Interviewer: What chemical problem does this site pose?

Designer: The target, UPF0235 protein COU98_01365 from the bacterial candidate phyla, mixes greasy side chains with charged ones across helices, strands and loops. An antibody Fv has to cover nonpolar surface without stranding polar groups away from water. The structures here are computed rather than measured, as is every verdict on whether binding rises, falls or holds.

Interviewer: The target is: MRIFVTAKPDAKQEKIERIDENHFIVWVKEPPIKGKANQAIIKALADFFNLPKSAIQIISGFTSKQKTVEIKCFKMENK

The starting Fv is: VH: EVKLEESGGGLVQPGGSLKLSCAASGFPFIYSHLSWVRQTPDKRLELVAATEPMDGNIYYPDSVKGRFTISRDRAKNTLYLQMSSLKSEDTAMYYCTRAVNLLTMAFAYWGQGTLVTVSA VL: DIVMTQSQKFMSTSVGDRVTVTCKASQNINNRLAWYQQKPGQSPKGLIYSATSRHSGVPDRFIGSGSGTDFTLTISNVQSGDLAEYFCQQGLTAPLTFGAGTKLELK

Predicted structure:
């Protein structure tokens, strides 16, 4: 499952806001330095979805405020 | 608070049709694994339809495939089960369910159920 | 299909006892095992997911254990409200399948 994330690093408080079905704004306290903000975004999304951090992967926008994030979902194995 | 509320059950003749509804609230509707699970008179539980988050893949077991259709109405936060070509074996309590999370197919939340009776 | 076997259909107990409900999978399901409680006239209720994890609001006297093919639900200090039917379910692969249930009855 893919979502779009608008990152707000260096925030006073951590927050997640859903603006529509597949777009989230994520505020994190960490600076946008050396992947610190990205790791905080992953943790915040994992907590929000009640998932391990390994289920959350940034797939594009690593250095951008606009990110595409992949979230692992259970897949029904049938054909 | 997660709420699931089924409706639309009733008495139908073999070969008939019925549409079940499940009104949902208290959770992100489109980001959930949602399912219909039935309990037959002998208390056996069977998954009869499931839909992935974001209107992804849909699953039906062979026992209902081609006869049942699951769908979501995102505007109304409502899950449906359209049933057709009903058989006496379809007599059951039908539950709307939501999985515990996106990775784990354990049915954490159940509605009160709606009874479907298929009888001549 | 993965067959989930609950070998005891009925189990008798007394308030304050410790009981163990068993569930066996026909093949390895890792930790993808859930337990449900159903009281008379009620819907099933999630108790345990991922073999050992309690859902919110489930008392800690409900203990899930096992992995692979052999799983148990242990209920310590049985209360009168625990007299119900208990079902296991595998969540590894479709079709997702349930055990036939174990009814816990008062002696």
């Amino acid at each position: 499952m893919r979502i779009f994330v608008t990152a707000k690093p260096d925030a006073k408080q951590e927050k997640i806001e859903r603006i529509d079905e597949n777009h989230f704004i994520v505020w994190v306290k960490e600076p946008p330095i050396k992947g610190k903000a990205n790791q905080a975004i992953i943790k915040a999304l994992a907590d929000f979805f009640n998932l391990p951090k390994s289920a959350i992967q940034i797939i594009s926008g690593f250095t951008s405020k606009q990110k595409t994030v992949e979230i692992k979902c259970f897949k029904m194995e049938n054909k | 608070e997660v709420k699931l509320e089924e409706s639309g059950g009733g008495l139908v003749q073999p070969g008939g049709s019925l549409k079940l509804s499940c009104a949902a609230s208290g959770f992100p509707f489109i980001y959930s694994h949602l399912s219909w699970v039935r309990q037959t008179p002998d208390k056996r539980l069977e998954l009869v339809a499931a839909t992935e988050p974001m209107d992804g893949n849909i699953y039906y077991p062979d026992s209902v495939k081609g006869r049942f259709t699951i769908s979501r109405d995102r505007a109304k936060n409502t899950l449906y089960l359209q049933m057709s070509s009903l058989k006496s074996e379809d007599t059951a309590m039908y539950y709307c369910t939501r999985a515990v999370n996106l990775l784990t197919m354990a049915f954490a939340y159940w509605g009160q159920g709606t009874l479907v009776t298929v009888s001549a | 299909d993965i067959v989930m076997t609950q070998s005891q259909k009925f189990m008798s107990t007394s308030v304050g006892d410790r009981v163990t409900v068993t569930c066996k999978a026909s093949q390895n399901i890792n930790n993808r095992l859930a337990w449900y409680q159903q009281k008379p006239g009620q819907s099933p209720k999630g108790l345990i997911y991922s073999a050992t994890s309690r859902h919110s609001g489930v008392p800690d006297r409900f203990i899930g254990s096992g992995s692979g093919t052999d799983f148990t639900l242990t209920i310590s200090n049985v209360q009168s409200g625990d007299l119900a039917e208990y079902f296991c379910q595998q969540g590894l692969t479709a079709p997702l399948t349930f055990g036939a249930g174990t009814k816990l009855e008062l002696k």

Designer: Numbering is sequential along each chain. Binder residues carry HC or LC, for heavy or light chain; unprefixed residues belong to the target.

Interviewer: HC M105L replaces a CDR-H3 methionine resting on F74. Which is predicted to bind more tightly, the mutant or the starting design?

Designer: The starting design, which remains the current lead. Leucine reaches both F74 and M76, and HC H33 gains a hydrogen bond to the F74 backbone, so the contacts don't explain the loss.

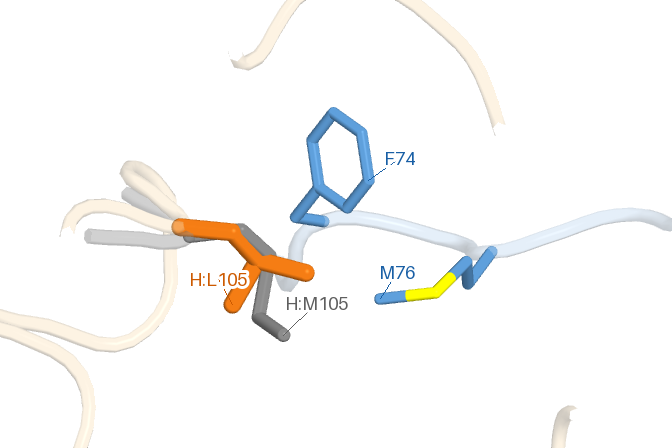
HC M105L, with the old side chain gray, the new one orange, and target F74 and M76 blue. Throughout, dashed lines are the polar contacts of just the one model drawn; the text counts only contacts that most of the models share.

Interviewer: Take HC I58T and HC Y59F in CDR-H2, with LC A94L in CDR-L3. The tyrosine lies against M76, which the other two only graze. The predicted effect?

Designer: Positive, so this becomes the current lead. LC L94 covers F74 and M76, and HC F59 stays on M76, though HC E52 loses its salt bridge to K75. Better nonpolar burial may be responsible, but no single substitution can take the credit.

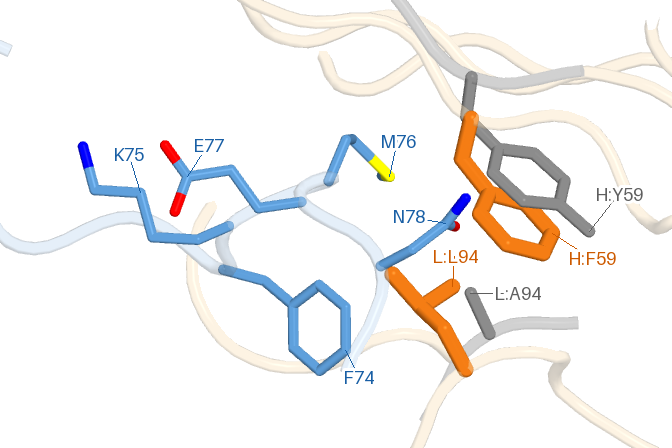
LC A94L and HC Y59F beside target F74 through N78.

Interviewer: HC Y31H changes a CDR-H1 ring contacting M1, R18, F24 and F49. With it come HC M54D, on M1, and HC M105F, on F74 and M76. Is predicted binding intact?

Designer: No, it is impaired. Histidine gains a hydrogen bond to N22 but gives up R18 and F49, while the other two keep their partners. Placing a carboxylate against M1 could be costly, as could fitting a rigid ring at HC 105.

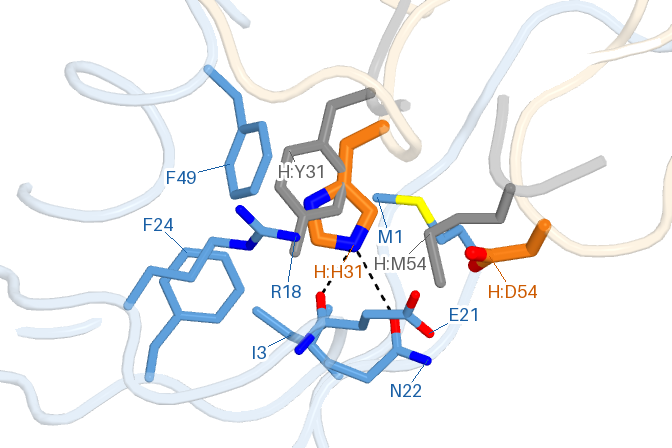
HC Y31H and HC M54D near target M1, R18, N22, F24 and F49.

Interviewer: HC H33W, HC F59N and HC M105V all alter neighbours of M76, and the CDR-H1 histidine also bonds to the F74 backbone. Which is modelled as tighter, mutant or current lead?

Designer: The current lead, by far. Tryptophan loses that hydrogen bond, valine no longer reaches M76, and asparagine offers M76 a polar amide in place of a ring. Together they probably loosen the hold on this target loop.

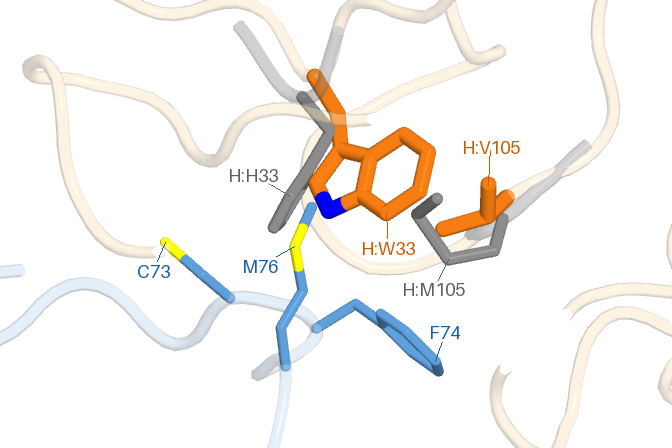
HC H33W and HC M105V with target C73, F74 and M76.

Interviewer: HC A50D and HC F59V change CDR-H2 contacts with M76, and LC G91S changes a glycine that skims F74. What is the computed effect?

Designer: Strongly negative. Both HC positions still meet M76, but contacts elsewhere go, including the bond from HC N101 to the N50 backbone. Burying aspartate beside methionine is a plausible cause, since a charge pays heavily for shedding water.

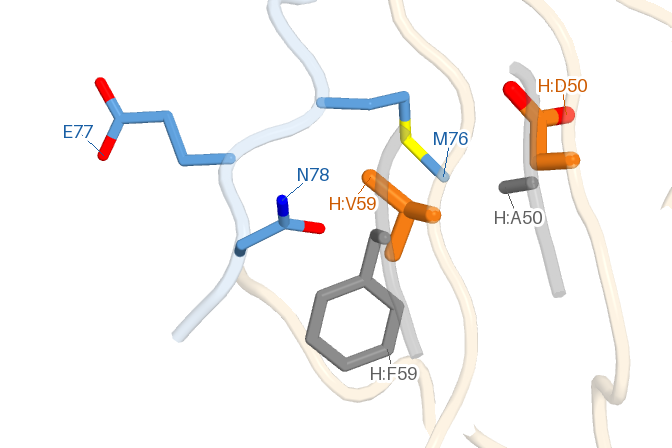
HC F59V and HC A50D near target M76, E77 and N78.

Interviewer: HC E52K reverses a CDR-H2 charge that lies along K75 and bonds to the M76 backbone. HC M105T and LC L96T replace a close and a marginal neighbour of F74, respectively. Is binding expected to hold?

Designer: No, it falls sharply. The complex can't be modelled reliably, so the new contacts are unknown. Repulsion between the new lysine and K75 is one possibility.

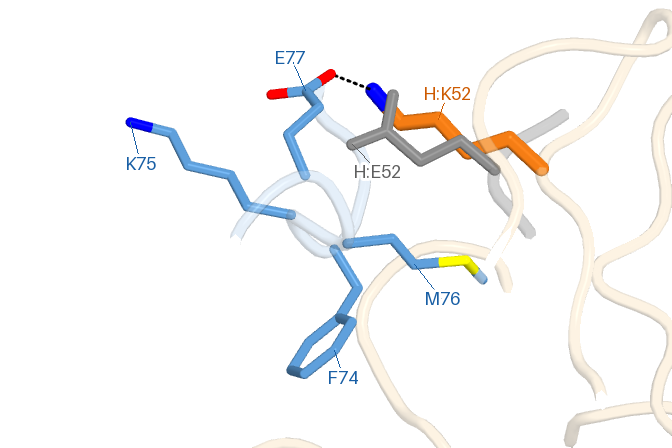
HC E52K with target F74 through E77.

Interviewer: Consider HC Y31H alone, replacing the tyrosine against M1, R18, F24 and F49. Is the mutant or the current lead predicted to bind better?

Designer: Neither; they look equivalent, and tyrosine stays. Histidine loses R18 and F49 but keeps M1, F24 and the bond to the E21 backbone. That suggests the earlier loss owes more to HC M54D, HC M105F or the combination.

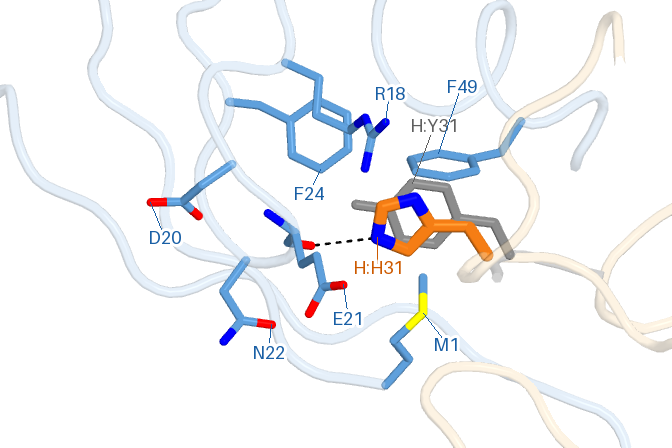
HC Y31H among target M1, R18, E21, F24 and F49.

Interviewer: HC Y31K replaces that same ring, alongside HC I30F, which sits on E21, and HC L103S, on L51, K72 and C73. The predicted effect?

Designer: Negative. Phenylalanine finds R18, F24 and F48, and lysine bonds to the F48 backbone, but serine hardly reaches the leucine's partners. HC N101 also loses its bond to N50. A weakened CDR-H3 contact may outweigh the gains.

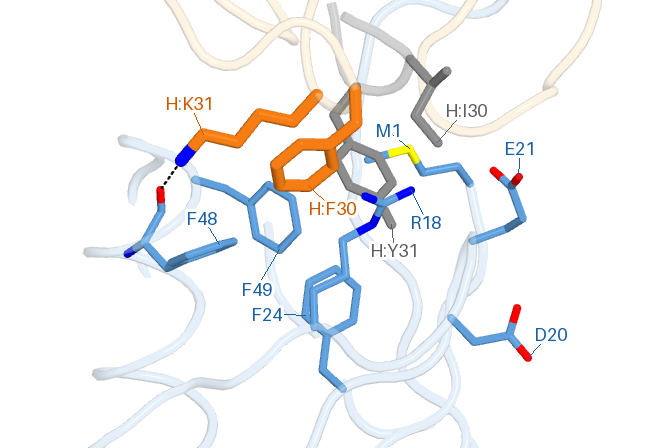
HC Y31K and HC I30F near target R18, E21, F24, F48 and F49.

Interviewer: HC N57D and HC T58I lie near M76, while HC L102P replaces a CDR-H3 leucine against F49, L51 and C73. Do they leave modelled binding intact?

Designer: Yes, essentially untouched, and they aren't carried forward. Aspartate eases away from M76. Proline keeps the leucine's partners and its backbone hydrogen bond with F74, and adds M1, which may explain the tolerance.

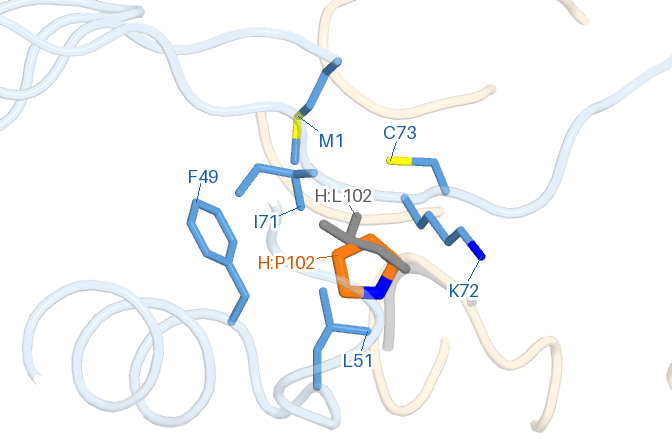
HC L102P beside target M1, F49, L51 and C73.

Interviewer: HC Y31F removes the hydroxyl from the tyrosine bonded to the E21 backbone, and LC L94V shortens a side chain on F74 and M76. Which is computed to bind more tightly, mutant or current lead?

Designer: The mutant, and both substitutions are kept. Phenylalanine retains M1, R18, F24 and F49 without the hydrogen bond, and valine retains both partners. Perhaps the hydroxyl doesn't repay the cost of leaving water, but the two effects can't be separated.

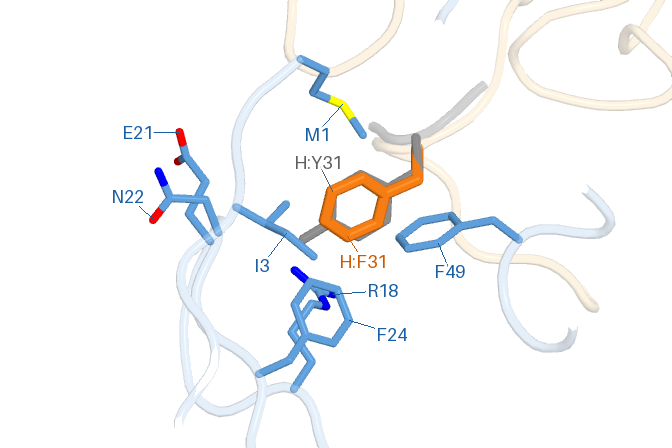
HC Y31F among target M1, R18, E21, F24 and F49.

Interviewer: HC N101M replaces the CDR-H3 asparagine that bonds to the N50 backbone and leans on L51. What is the expected effect on binding?

Designer: Negative. Methionine only brushes N50. A short polar amide apparently suits this stretch of backbone, and new contacts elsewhere with M1 and C73 don't compensate.

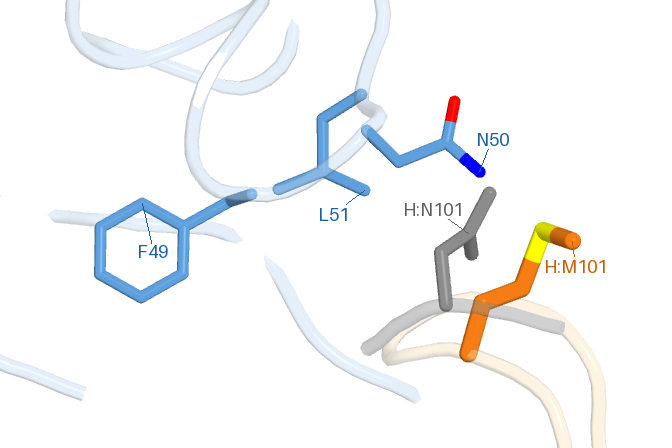
HC N101M next to target F49, N50 and L51.

Interviewer: HC I30V trims a CDR-H1 residue now in glancing contact with R18 and E21. Is predicted binding preserved?

Designer: Yes, it is about the same, and isoleucine stays. Valine just grazes R18, so the missing carbon probably has little to contribute.

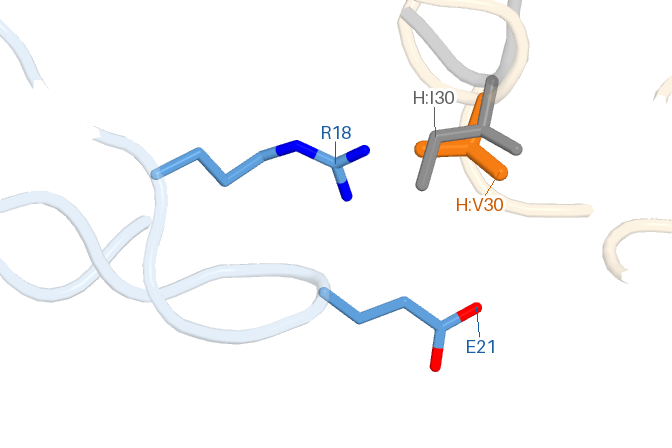
HC I30V near target R18 and E21.

Interviewer: HC H33S removes the histidine holding F74 and M76. It comes with HC T58P, which has no stable partner, and HC F59Y, on M76. Which does the prediction favor, mutant or current lead?

Designer: The current lead. Neither serine nor proline makes lasting contact, while tyrosine still meets M76. Losing the histidine's packing and backbone bond is the likeliest cause, though it isn't isolated.

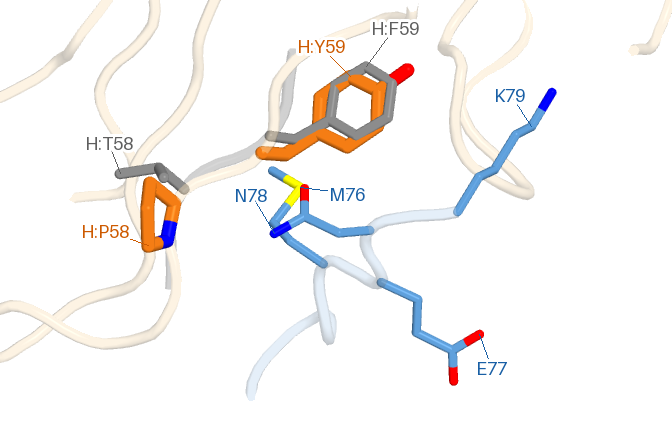
HC F59Y and HC T58P beside target M76 through K79.

Interviewer: HC F31W and HC L102Q change two residues that share F49, and LC L96W enlarges one at the fringe of F74. The computed effect?

Designer: Negative. LC W96 settles against F74 and M76, but HC W31 shifts toward I3, E21 and N22, leaving R18, F24 and F49. Glutamine also loses F49. Uncovering those target rings may cost more than the new contacts return.

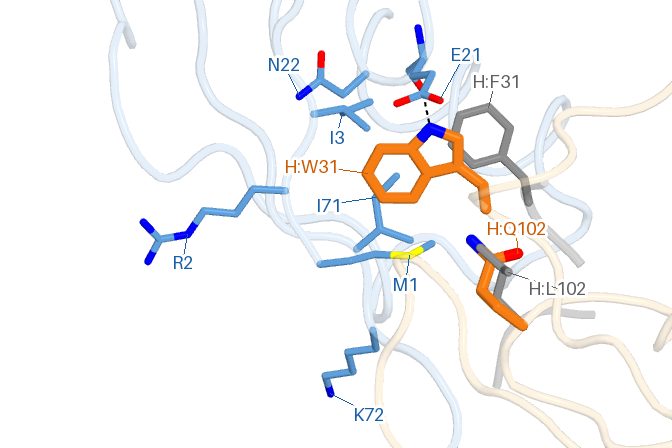
HC F31W and HC L102Q with target M1, I3, E21, N22 and I71.

Interviewer: HC E52F replaces the glutamate on K75 and M76, and HC L102P again replaces the leucine on F49, L51 and C73. Does modelled binding hold up?

Designer: No, it is greatly impaired. Phenylalanine meets F74 and M76 but loses K75 and the M76 backbone bond, and proline drops C73. Since proline is tolerated in another combination, suspicion falls on removing the glutamate.

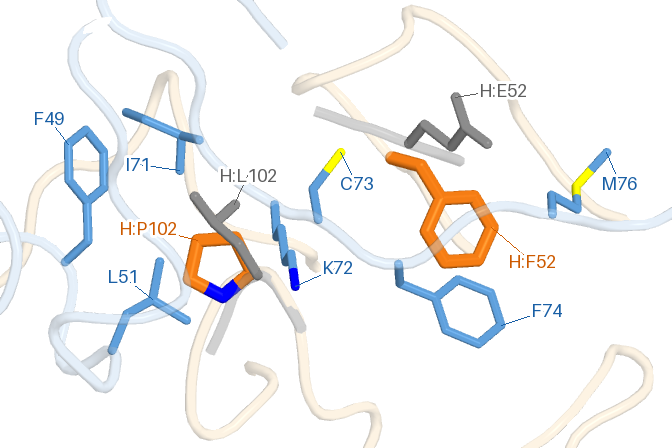
HC L102P and HC E52F near target F49, L51, C73, F74 and M76.

Interviewer: HC P28I changes a CDR-H1 proline that scarcely reaches F48. Which is predicted to be tighter, mutant or current lead?

Designer: The mutant, which becomes the current lead. Isoleucine nestles against R18, F24 and F48, while HC F31 trades R18 for N22. The branched side chain probably buries nonpolar surface that proline leaves open.

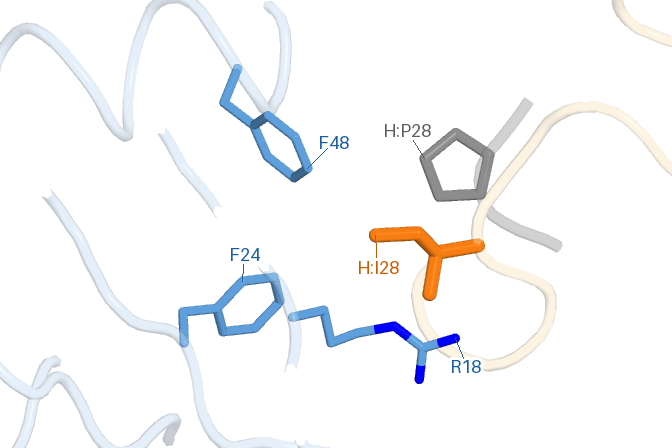
HC P28I with target R18, F24 and F48.

Interviewer: HC E52Y and HC N101D replace the residues bonded to the M76 and N50 backbones, and HC P53S changes a faint contact with M1. What is the predicted effect?

Designer: Strongly negative. Tyrosine still touches M76 and aspartate L51, but both hydrogen bonds vanish, as does the one from HC H33 to F74. Losing these anchors together probably explains the drop.

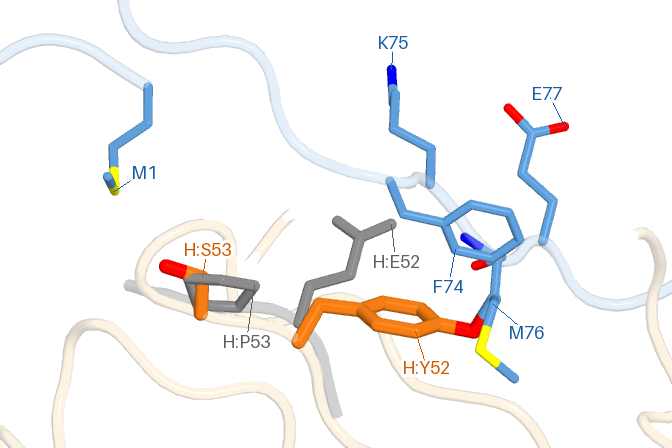
HC E52Y and HC P53S near target M1, F74, K75 and M76.

Interviewer: Which design comes out best overall?

Designer: The one carrying HC P28I, HC Y31F, HC I58T, HC Y59F and LC A94V. It is predicted to bind far better than the start, with a confidently modelled interface. Its sequence is: VH: EVKLEESGGGLVQPGGSLKLSCAASGFIFIFSHLSWVRQTPDKRLELVAATEPMDGNTFYPDSVKGRFTISRDRAKNTLYLQMSSLKSEDTAMYYCTRAVNLLTMAFAYWGQGTLVTVSA VL: DIVMTQSQKFMSTSVGDRVTVTCKASQNINNRLAWYQQKPGQSPKGLIYSATSRHSGVPDRFIGSGSGTDFTLTISNVQSGDLAEYFCQQGLTVPLTFGAGTKLELK

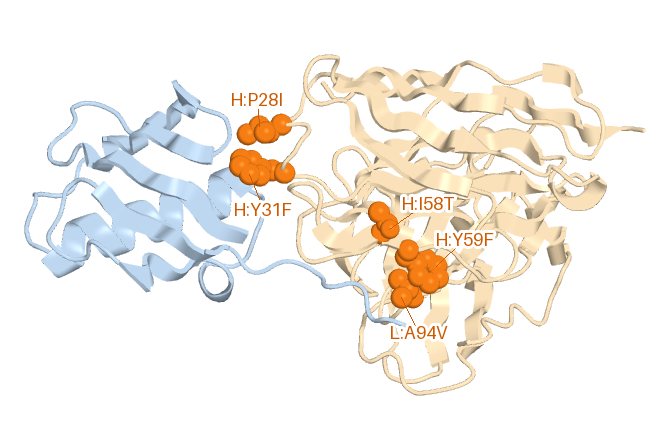
The whole final complex, with the target pale blue, the binder pale orange, and side chains that differ from the start as orange spheres.

Interviewer: So what does this target want from a binder?

Designer: The predictions favor fitted nonpolar side chains around a few polar anchors. Isoleucine at HC 28 and phenylalanine at HC 31 together cover F24, F48 and F49. Leucines at HC 102 and HC 103 cover L51, K72 and C73, with proline apparently tolerable at HC 102. Around F74 and M76, the favored set is HC A50, HC F59 and HC M105, with leucine or valine at LC 94.

The anchors are HC H33, HC E52 and HC N101, which bond to the backbone of F74, M76 and N50, respectively. Every mutant replacing one is predicted to bind worse, although only HC N101 is changed alone. The predictions also argue against leucine at HC 105 and, less certainly because the substitutions come in groups, against aspartate pressed onto M1 or M76, tryptophan at HC 31 and serine at HC 103. Added contacts look most useful when the backbone bonds and the cover over the target's rings survive.